Target, a bacterial DNA mimic protein DMP19 C-terminal domain-containing protein: MDAALARTLVEALQAEVNNGGFEQFFFNSAGDRTRETIEALSAIGAHHTASIVRRAAAKFPGGLPPEDHFARQRLLLDRVSPDSDAFSEEDAAFLEHREDLEALVSKYAG

Starting binder, an antibody Fv: VH: QITLKESGPTLVKPTQTLTLTCTVSGFSLTKQHVHWIRQPPGKALEWLGVITALGNTLYNAAFMSRLTITKDNSKNQVVLTMNNMDPVDTATYYCARLTGDTGFFSYWGQGTLVTVSS VL: DIQMTQSPSSLSASVGDRVTITCKASQDIDDELAWYQQKPGKAPKLLIYDATKLQTGVPDRFSGSGYGTDFTFTISSLQPEDIATYFCQQRAGTVYTFGQGTKLEIK

Computed backbone of the complex, before any changes:
Amino acid sequence: MDAALARTLVEALQAEVNNGGFEQFFFNSAGDRTRETIEALSAIGAHHTASIVRRAAAKFPGGLPPEDHFARQRLLLDRVSPDSDAFSEEDAAFLEHREDLEALVSKYAG
Amino acid sequence: QITLKESGPTLVKPTQTLTLTCTVSGFSLTKQHVHWIRQPPGKALEWLGVITALGNTLYNAAFMSRLTITKDNSKNQVVLTMNNMDPVDTATYYCARLTGDTGFFSYWGQGTLVTVSS
Amino acid sequence: DIQMTQSPSSLSASVGDRVTITCKASQDIDDELAWYQQKPGKAPKLLIYDATKLQTGVPDRFSGSGYGTDFTFTISSLQPEDIATYFCQQRAGTVYTFGQGTKLEIK
Repeated sequence: MDAALARTLVEALQAEVNNGGFEQFFFNSAGDRTRETIEALSAIGAHHTASIVRRAAAKFPGGLPPEDHFARQRLLLDRVSPDSDAFSEEDAAFLEHREDLEALVSKYAG
Repeated sequence: QITLKESGPTLVKPTQTLTLTCTVSGFSLTKQHVHWIRQPPGKALEWLGVITALGNTLYNAAFMSRLTITKDNSKNQVVLTMNNMDPVDTATYYCARLTGDTGFFSYWGQGTLVTVSS
Repeated sequence: DIQMTQSPSSLSASVGDRVTITCKASQDIDDELAWYQQKPGKAPKLLIYDATKLQTGVPDRFSGSGYGTDFTFTISSLQPEDIATYFCQQRAGTVYTFGQGTKLEIK
């Protein structure tokens, strides 16, 4: 995976989840590229974080969030997180910052 | 007990701005999304938009140029603002909430009729 | 937007009759449809969700069927308290849309 793309995807993930959790990540345009974001995390060696994002994504019907922005927003609000609590465990795990994503991205970029 | 209640003016003149308040009880605005829906007399309901627990908004494109939804979590209030009112905007305005078990609107306010006329 | 076409627009029936109301979606909405009851001057009440599932506390004389574009709402034995307007709602599209309703009267 291109190092500049990996940095962009990982930084977008961090910005959204640190600010409003996975609900915000999936509500906003960063969620359009959820599959690529998981690939970026795996590519930089952030396997713990990749597993967290996979678990959050798996809460969508069909096991993956729609790439279409409006379809994803409606499904998120109507089915996945109507009570705004679907990602409590994943948010907590992500915010532990067990993996230093900035360091991993920098190392990957070389 | 979960309740929603709309309040605001019942009469608005054309071109004026409508402001309606939905006051909620029995749940937290930090944990639930609140929708606005209106019903013109004798016609189908029209979905206007939603404000999420996090404060993000999504609007029906037909109204988004003149519609704003905001909230004050500490006051349990969601506010609808609609600019440039026209007689065709005469309707009963409801705030409503989905439930996680159905994903459809199980909780509605009583509604408030807003008449737009000169 | 997905249009919901409801028929009939009004219906008159006797207590004990079987009542059937239909909604047709302008495109495939799978089972993403609900049925509501609305009495004069009142907010809607959810009766059926996901096309076929009965909301808690709703009598079992109410039922729904259908998938895709054609949906049916049935009252198996009409009661006096069922006088209301009934309408469908889809949630498959970007915008929720509602049927215009069927006004049910008892003769």

The site on the target is mostly helical. One stretch supplies E23, Q24 and F27, and another supplies F70, Q73, R74, L77, D78 and R79. Loops add G20 and the run of S81, P82, D83 and S84, giving a surface that mixes hydrophobic side chains with charges of both signs.

Binder residues carry the prefix H: for the heavy chain or L: for the light chain, and target residues have no prefix. Numbering is sequential along each chain and follows no antibody scheme. All structures and effects on binding described here come from computation, not from experiment. Each variant is built on the current lead and compared with it. At first the lead is the starting design, which has no reliably predicted position on the target.

L:R91G+L:G93R is a poorer predicted binder than the starting design. The pair moves an arginine two places along CDR-L3 and leaves a flexible glycine behind. Net charge is unchanged, so the placement of the charge or the shape of the loop may matter. Neither design docks with confidence, however, and there are no dependable contacts to test that idea against.

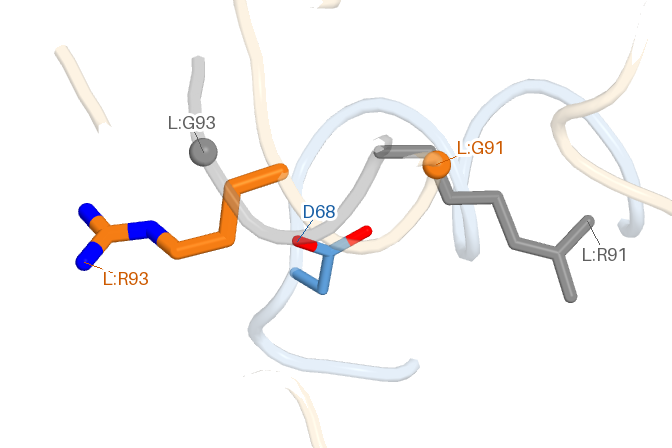
L:R91G+L:G93R with target D68, the old binder laid onto the new pose; old side chains are gray, new ones orange and target residues blue. Only one of the repeated predictions is pictured each time, with dashes for its possible hydrogen bonds; the text counts only contacts that most of the models share.

With H:G103S+L:R91K, predicted affinity falls. Serine adds a small hydroxyl-bearing side chain to CDR-H3, while lysine keeps the positive charge in CDR-L3 but gives up arginine's flat guanidinium group. Both mutations are chemically mild. The binding mode stays uncertain, and the loss cannot be assigned to either one.

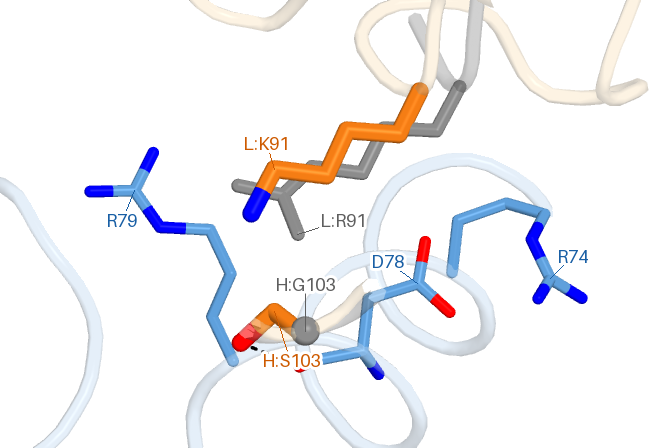
H:G103S+L:R91K, shown with target R74, D78 and R79.

L:R91D+L:V95E is expected to hurt binding. One mutation reverses a charge and the other replaces a hydrophobic side chain with a carboxylate, making CDR-L3 distinctly more acidic. That could be unfavorable against a target with many acidic residues of its own, but the model is too uncertain to identify a particular repulsion.

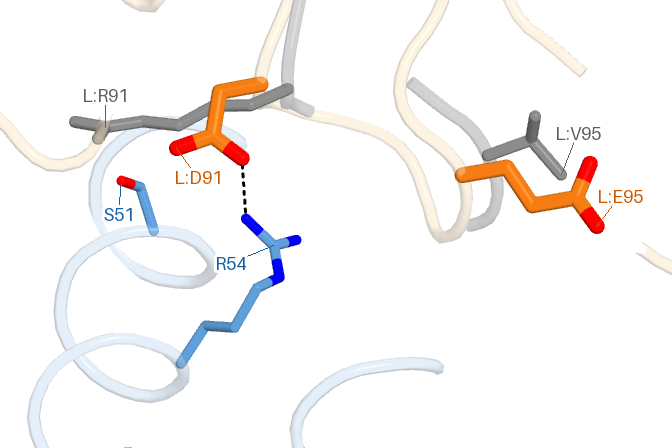
L:R91D+L:V95E with target S51 and R54, the old binder superposed on the new pose.

H:L58A+L:R91I is predicted to impair binding. It trims a CDR-H2 leucine to a methyl group and puts a branched, uncharged side chain in place of the CDR-L3 arginine. Hydrophobic bulk is thus taken from one loop and added to another, and the Fv still has no settled place on the target.

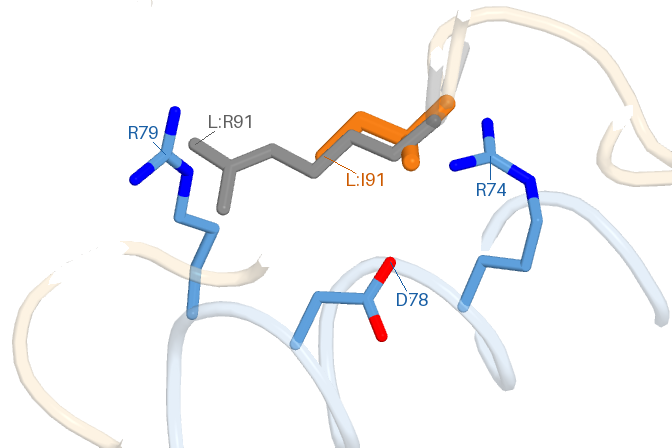
The L:R91I mutation, with target R74, D78 and R79.

H:N56E+H:G103H is predicted to be deleterious. A neutral amide in CDR-H2 becomes a longer, negatively charged side chain, and the CDR-H3 glycine gains an imidazole ring. With no trustworthy complex before or after, contacts do not explain the result.

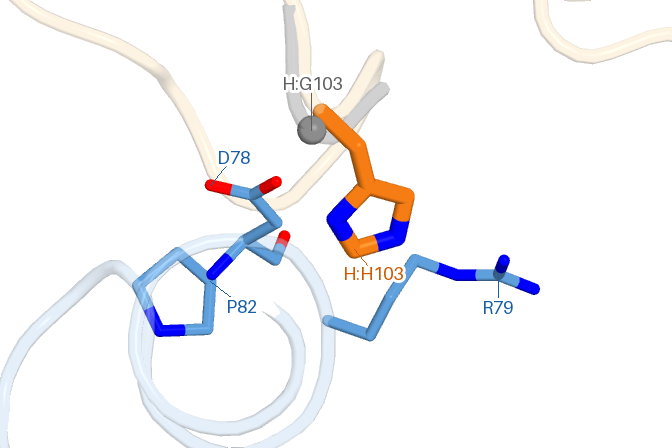
H:G103H alongside target D78, R79 and P82.

For H:A53S+L:R91K, predicted affinity falls below that of the current lead. The CDR-H2 mutation adds only a hydroxyl, and the docking remains unresolved. L:R91K has now appeared in two poorer variants with different partners. This suggests that lysine may not stand in for arginine here, although neither variant tests it alone.

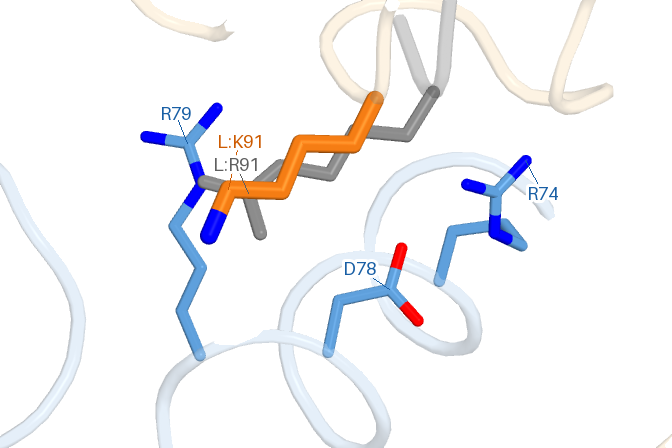
L:R91K, drawn with target R74, D78 and R79.

H:G103Y+L:R91P gives a poorer predicted binder. Tyrosine puts a large aromatic ring into CDR-H3, and proline removes a charge from CDR-L3 while restricting its backbone. Either could reshape its loop, but no convincing binding geometry emerges to show whether that is the cause.

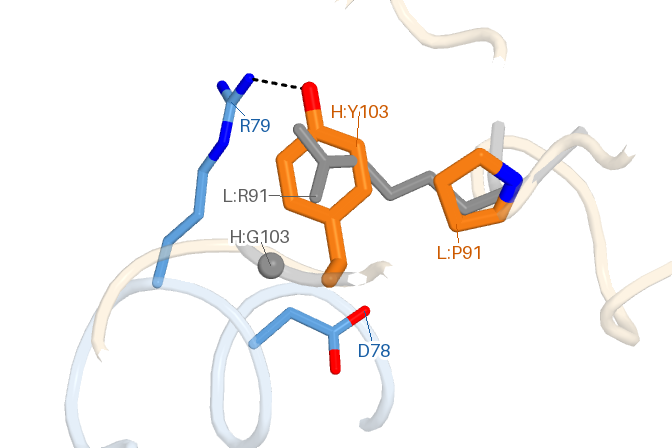
H:G103Y+L:R91P with target D78 and R79, the old binder overlaid on the new pose.

H:T57V+H:L98Y is expected to hurt. Valine keeps the branched shape of the CDR-H2 threonine without its hydroxyl, and tyrosine is a bulkier, more rigid replacement for the CDR-H3 leucine. The placement of the Fv is again doubtful, so the reason is open. The starting design remains the current lead, with none of these mutations carried forward.

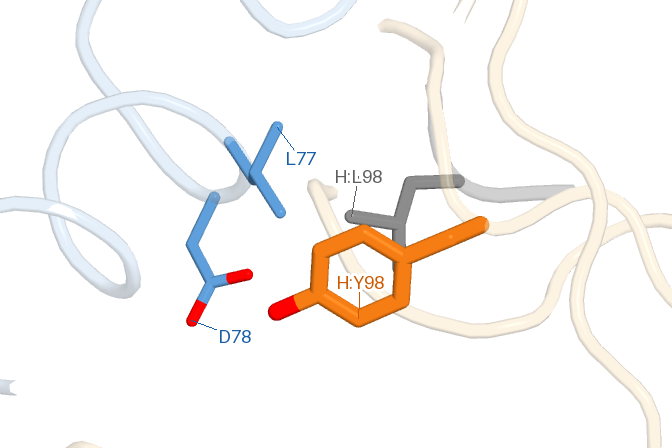
H:L98Y with target L77 and D78.

With H:T52S+H:G103Q, predicted affinity rises sharply. The Fv now takes up a well-defined position on the target. In CDR-H2, H:S52 rests against L77, and in CDR-H3, H:Q103 lies along R79 and hydrogen-bonds to it. Glutamine suits an arginine partner, since its methylene groups can pack against the long side chain while its amide oxygen accepts a hydrogen bond. Serine lacks threonine's methyl group and may let CDR-H2 sit more comfortably against L77.

Serine, histidine and tyrosine at H:103 all appeared in poorer variants, so glutamine's combination of reach and flexibility may be what counts. Each came with a different second mutation, though, and the gain here belongs to the pair. Both mutations are kept, and this variant becomes the current lead.

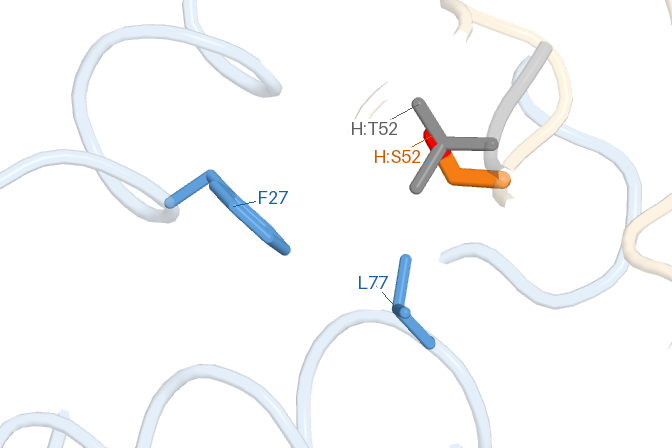
H:T52S with target F27 and L77.

H:L98H+L:T94W is predicted to impair binding severely. In the current lead, H:L98 of CDR-H3 packs against D78, while L:T94 of CDR-L3 sits against F70 and uses its backbone to hydrogen-bond to R74. The variant can no longer be placed reliably. Tryptophan might seem a natural partner for F70, but its bulk could displace the backbone that holds R74. Histidine, flat and polar, may also fill the leucine's space badly.

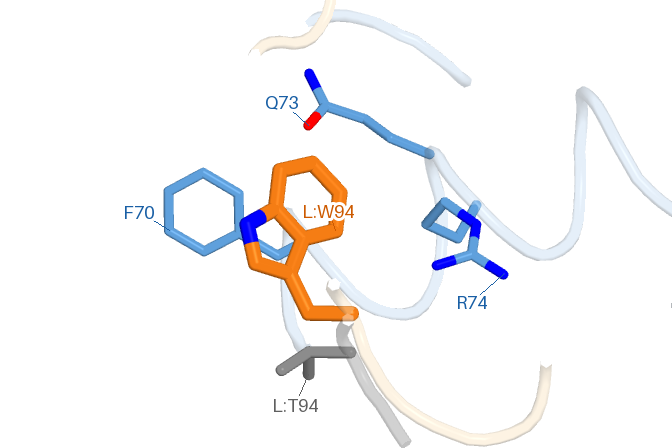
L:T94W, shown with target F70, Q73 and R74.

H:L98Y+H:G100I is a far poorer predicted binder than the current lead. Both positions are in CDR-H3, where H:L98 meets D78 and H:G100 just grazes P82. Once both are enlarged, the defined binding mode disappears. The loop may have little spare room here, or may depend on glycine's backbone freedom. Every variant with a ring at H:98 has fared worse, though always in company with another mutation.

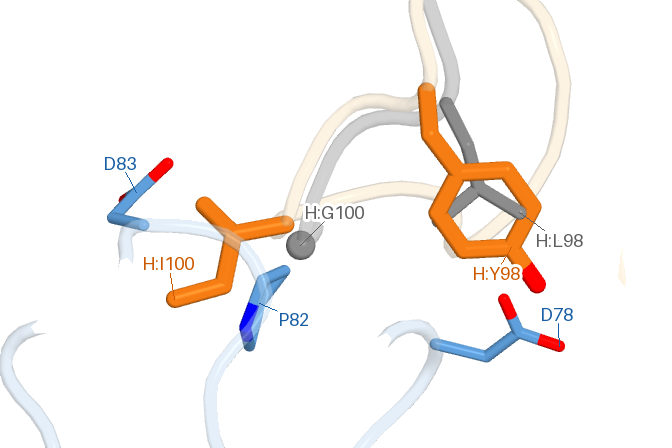
H:L98Y+H:G100I with target D78, P82 and D83.

H:G100L+L:V95Q is predicted to be strongly deleterious. The original residues make only glancing contact, H:G100 with P82 and L:V95 of CDR-L3 with R74, yet replacing them leaves no dependable model of the complex. Such light contacts hardly explain so large a loss. Leucine and isoleucine at H:100 have now both accompanied one, which hints that a small residue there supports the shape or close approach of CDR-H3.

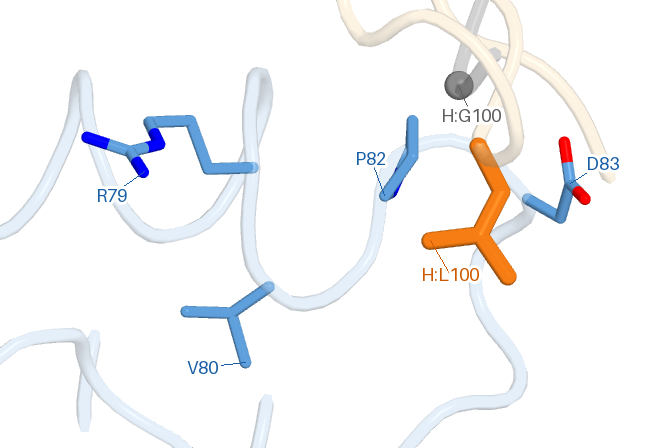
H:G100L alongside target R79, V80, P82 and D83.

With H:L54Y+H:L58Q, predicted affinity falls steeply. These CDR-H2 leucines touch both helical stretches in the current lead: H:L54 lies against E23, and H:L58 spans F70, Q73 and R74. The variant's position on the target is uncertain. Leucine can pack on an aromatic ring and on the carbon portions of long polar side chains, a role that glutamine probably fills less well. The larger tyrosine at H:54 may contribute to the loss too.

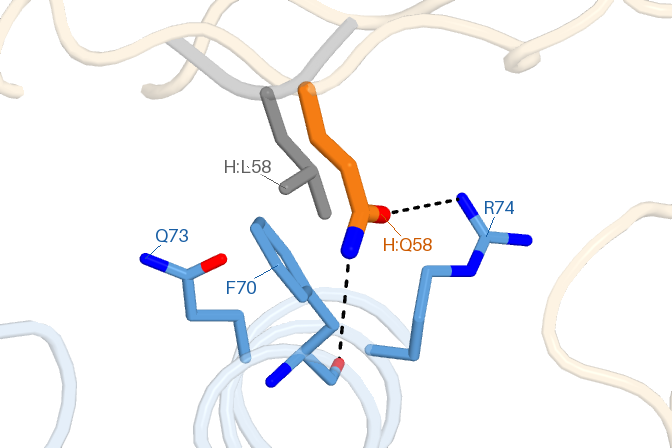
H:L58Q with target F70, Q73 and R74.

H:S52N+L:Y96K is expected to hurt a great deal. Before the mutations, H:S52 contacts L77, and L:Y96 of CDR-L3 packs against R74 and hydrogen-bonds to D78. Afterward, no contacts can be assigned with confidence. Asparagine may be too large and polar for the space beside L77, and lysine both removes the ring and could bring a positive charge up against R74. The variant does not separate these possibilities.

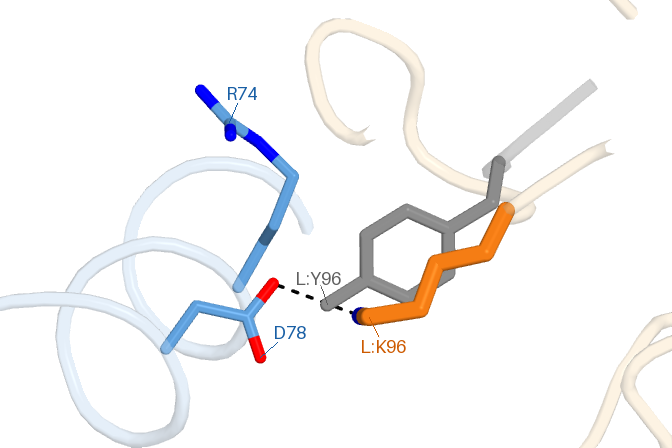
L:Y96K, drawn with target R74 and D78.

H:Q32R+H:H33L makes a much poorer predicted binder. In the current lead, this part of CDR-H1 holds the end of the target helix and the loop after it. H:Q32 hydrogen-bonds to D83, and H:H33 packs against L77 and P82 while hydrogen-bonding to the backbone of S81. Leucine keeps hydrophobic surface but has no side-chain group to make that bond, one plausible reason why the variant loses its clear docking. Arginine could in principle pair with D83, but any such benefit fails to rescue the combination.

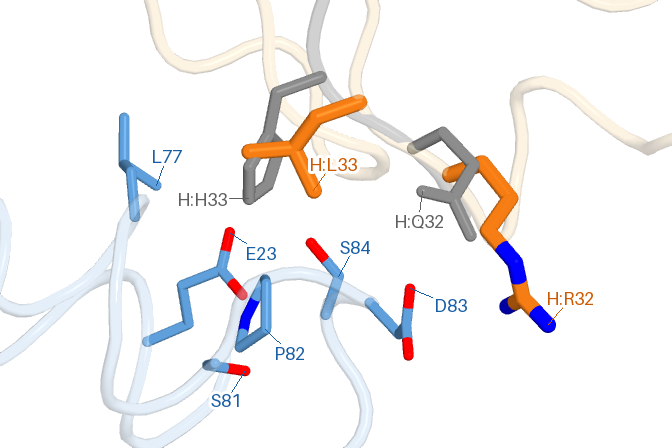
H:Q32R+H:H33L with target E23, L77, S81, P82, D83 and S84.

H:A53D+L:Y96P is predicted to improve binding greatly. In CDR-H2, H:A53 only brushes S84, whereas H:D53 packs against it and forms a hydrogen bond, for which a carboxylate is a good acceptor. The aspartate also lies near the like-charged E23, a potential cost. In CDR-L3, proline gives up the tyrosine's hydrogen bond to D78 and keeps only a faint contact with R74.

The interface shifts elsewhere as well. The backbone of H:K31 gains a hydrogen bond to S84, H:R97 forms a salt bridge with D83, and framework residue H:W47 moves its packing from F70 to R74. The hydrogen bonds from H:Q32 to D83 and from the L:R91 backbone to R74 are lost. A reasonable inference is that a better fit to the D83 and S84 loop outweighs what is surrendered on the helix, although either mutation could drive the rearrangement. Both are carried forward.

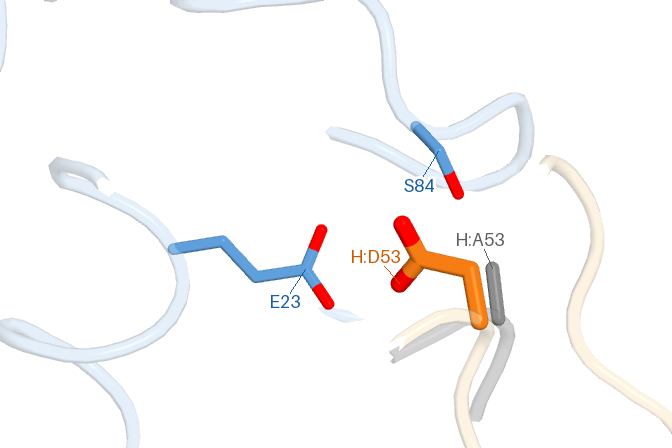
H:A53D with target E23 and S84.

The best design overall carries H:T52S+H:A53D+H:G103Q+L:Y96P and is a far better predicted binder than the start. Its sequence is: VH: QITLKESGPTLVKPTQTLTLTCTVSGFSLTKQHVHWIRQPPGKALEWLGVISDLGNTLYNAAFMSRLTITKDNSKNQVVLTMNNMDPVDTATYYCARLTGDTQFFSYWGQGTLVTVSS VL: DIQMTQSPSSLSASVGDRVTITCKASQDIDDELAWYQQKPGKAPKLLIYDATKLQTGVPDRFSGSGYGTDFTFTISSLQPEDIATYFCQQRAGTVPTFGQGTKLEIK

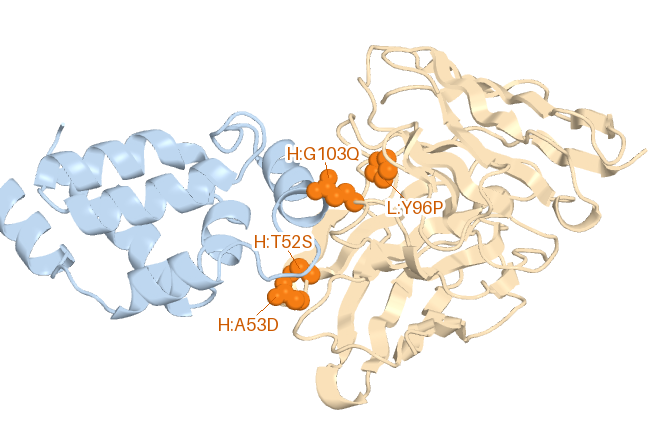
The whole final complex, with the target in pale blue, the binder in pale orange and the side chains that differ from the start as orange spheres.

Against this target, the predictions favor an interface carried mainly by the heavy chain, with close packing on the helices. L77 is covered by hydrophobic H:V50, small H:S52 and the ring of H:H33, which also reaches P82 and hydrogen-bonds to the S81 backbone. Leucines suit H:54 against E23 and Q24, H:58 against F70, Q73 and R74, and H:98 against D78. H:N56 lies on F27 and H:W47 on R74, while the compact L:T94 meets F70 and offers its backbone to R74.

Around that packing, the predictions favor matched polar partners. R79 takes a flexible amide at H:Q103, which bonds to its side chain and backbone, and an acid at L:E32, which forms a salt bridge. D83 takes the positive charge of H:R97 and the backbone of H:G100, and S84 takes the carboxylate of H:D53 and the backbone of H:K31. L:R91 packs against R79 despite their shared charge, and every variant replacing it in the starting design is a poorer predicted binder. The ring at L:96 is dispensable, at least when proline replaces it alongside H:D53.

The predictions most strongly disfavor variants with rings at H:98, bulky side chains at H:100 or L:94, tyrosine and glutamine in place of the CDR-H2 leucines, asparagine at H:52 with lysine at L:96, or arginine at H:32 with leucine at H:33. Because every mutation was assessed as part of a pair, these preferences are firmer for the combinations than for any single position.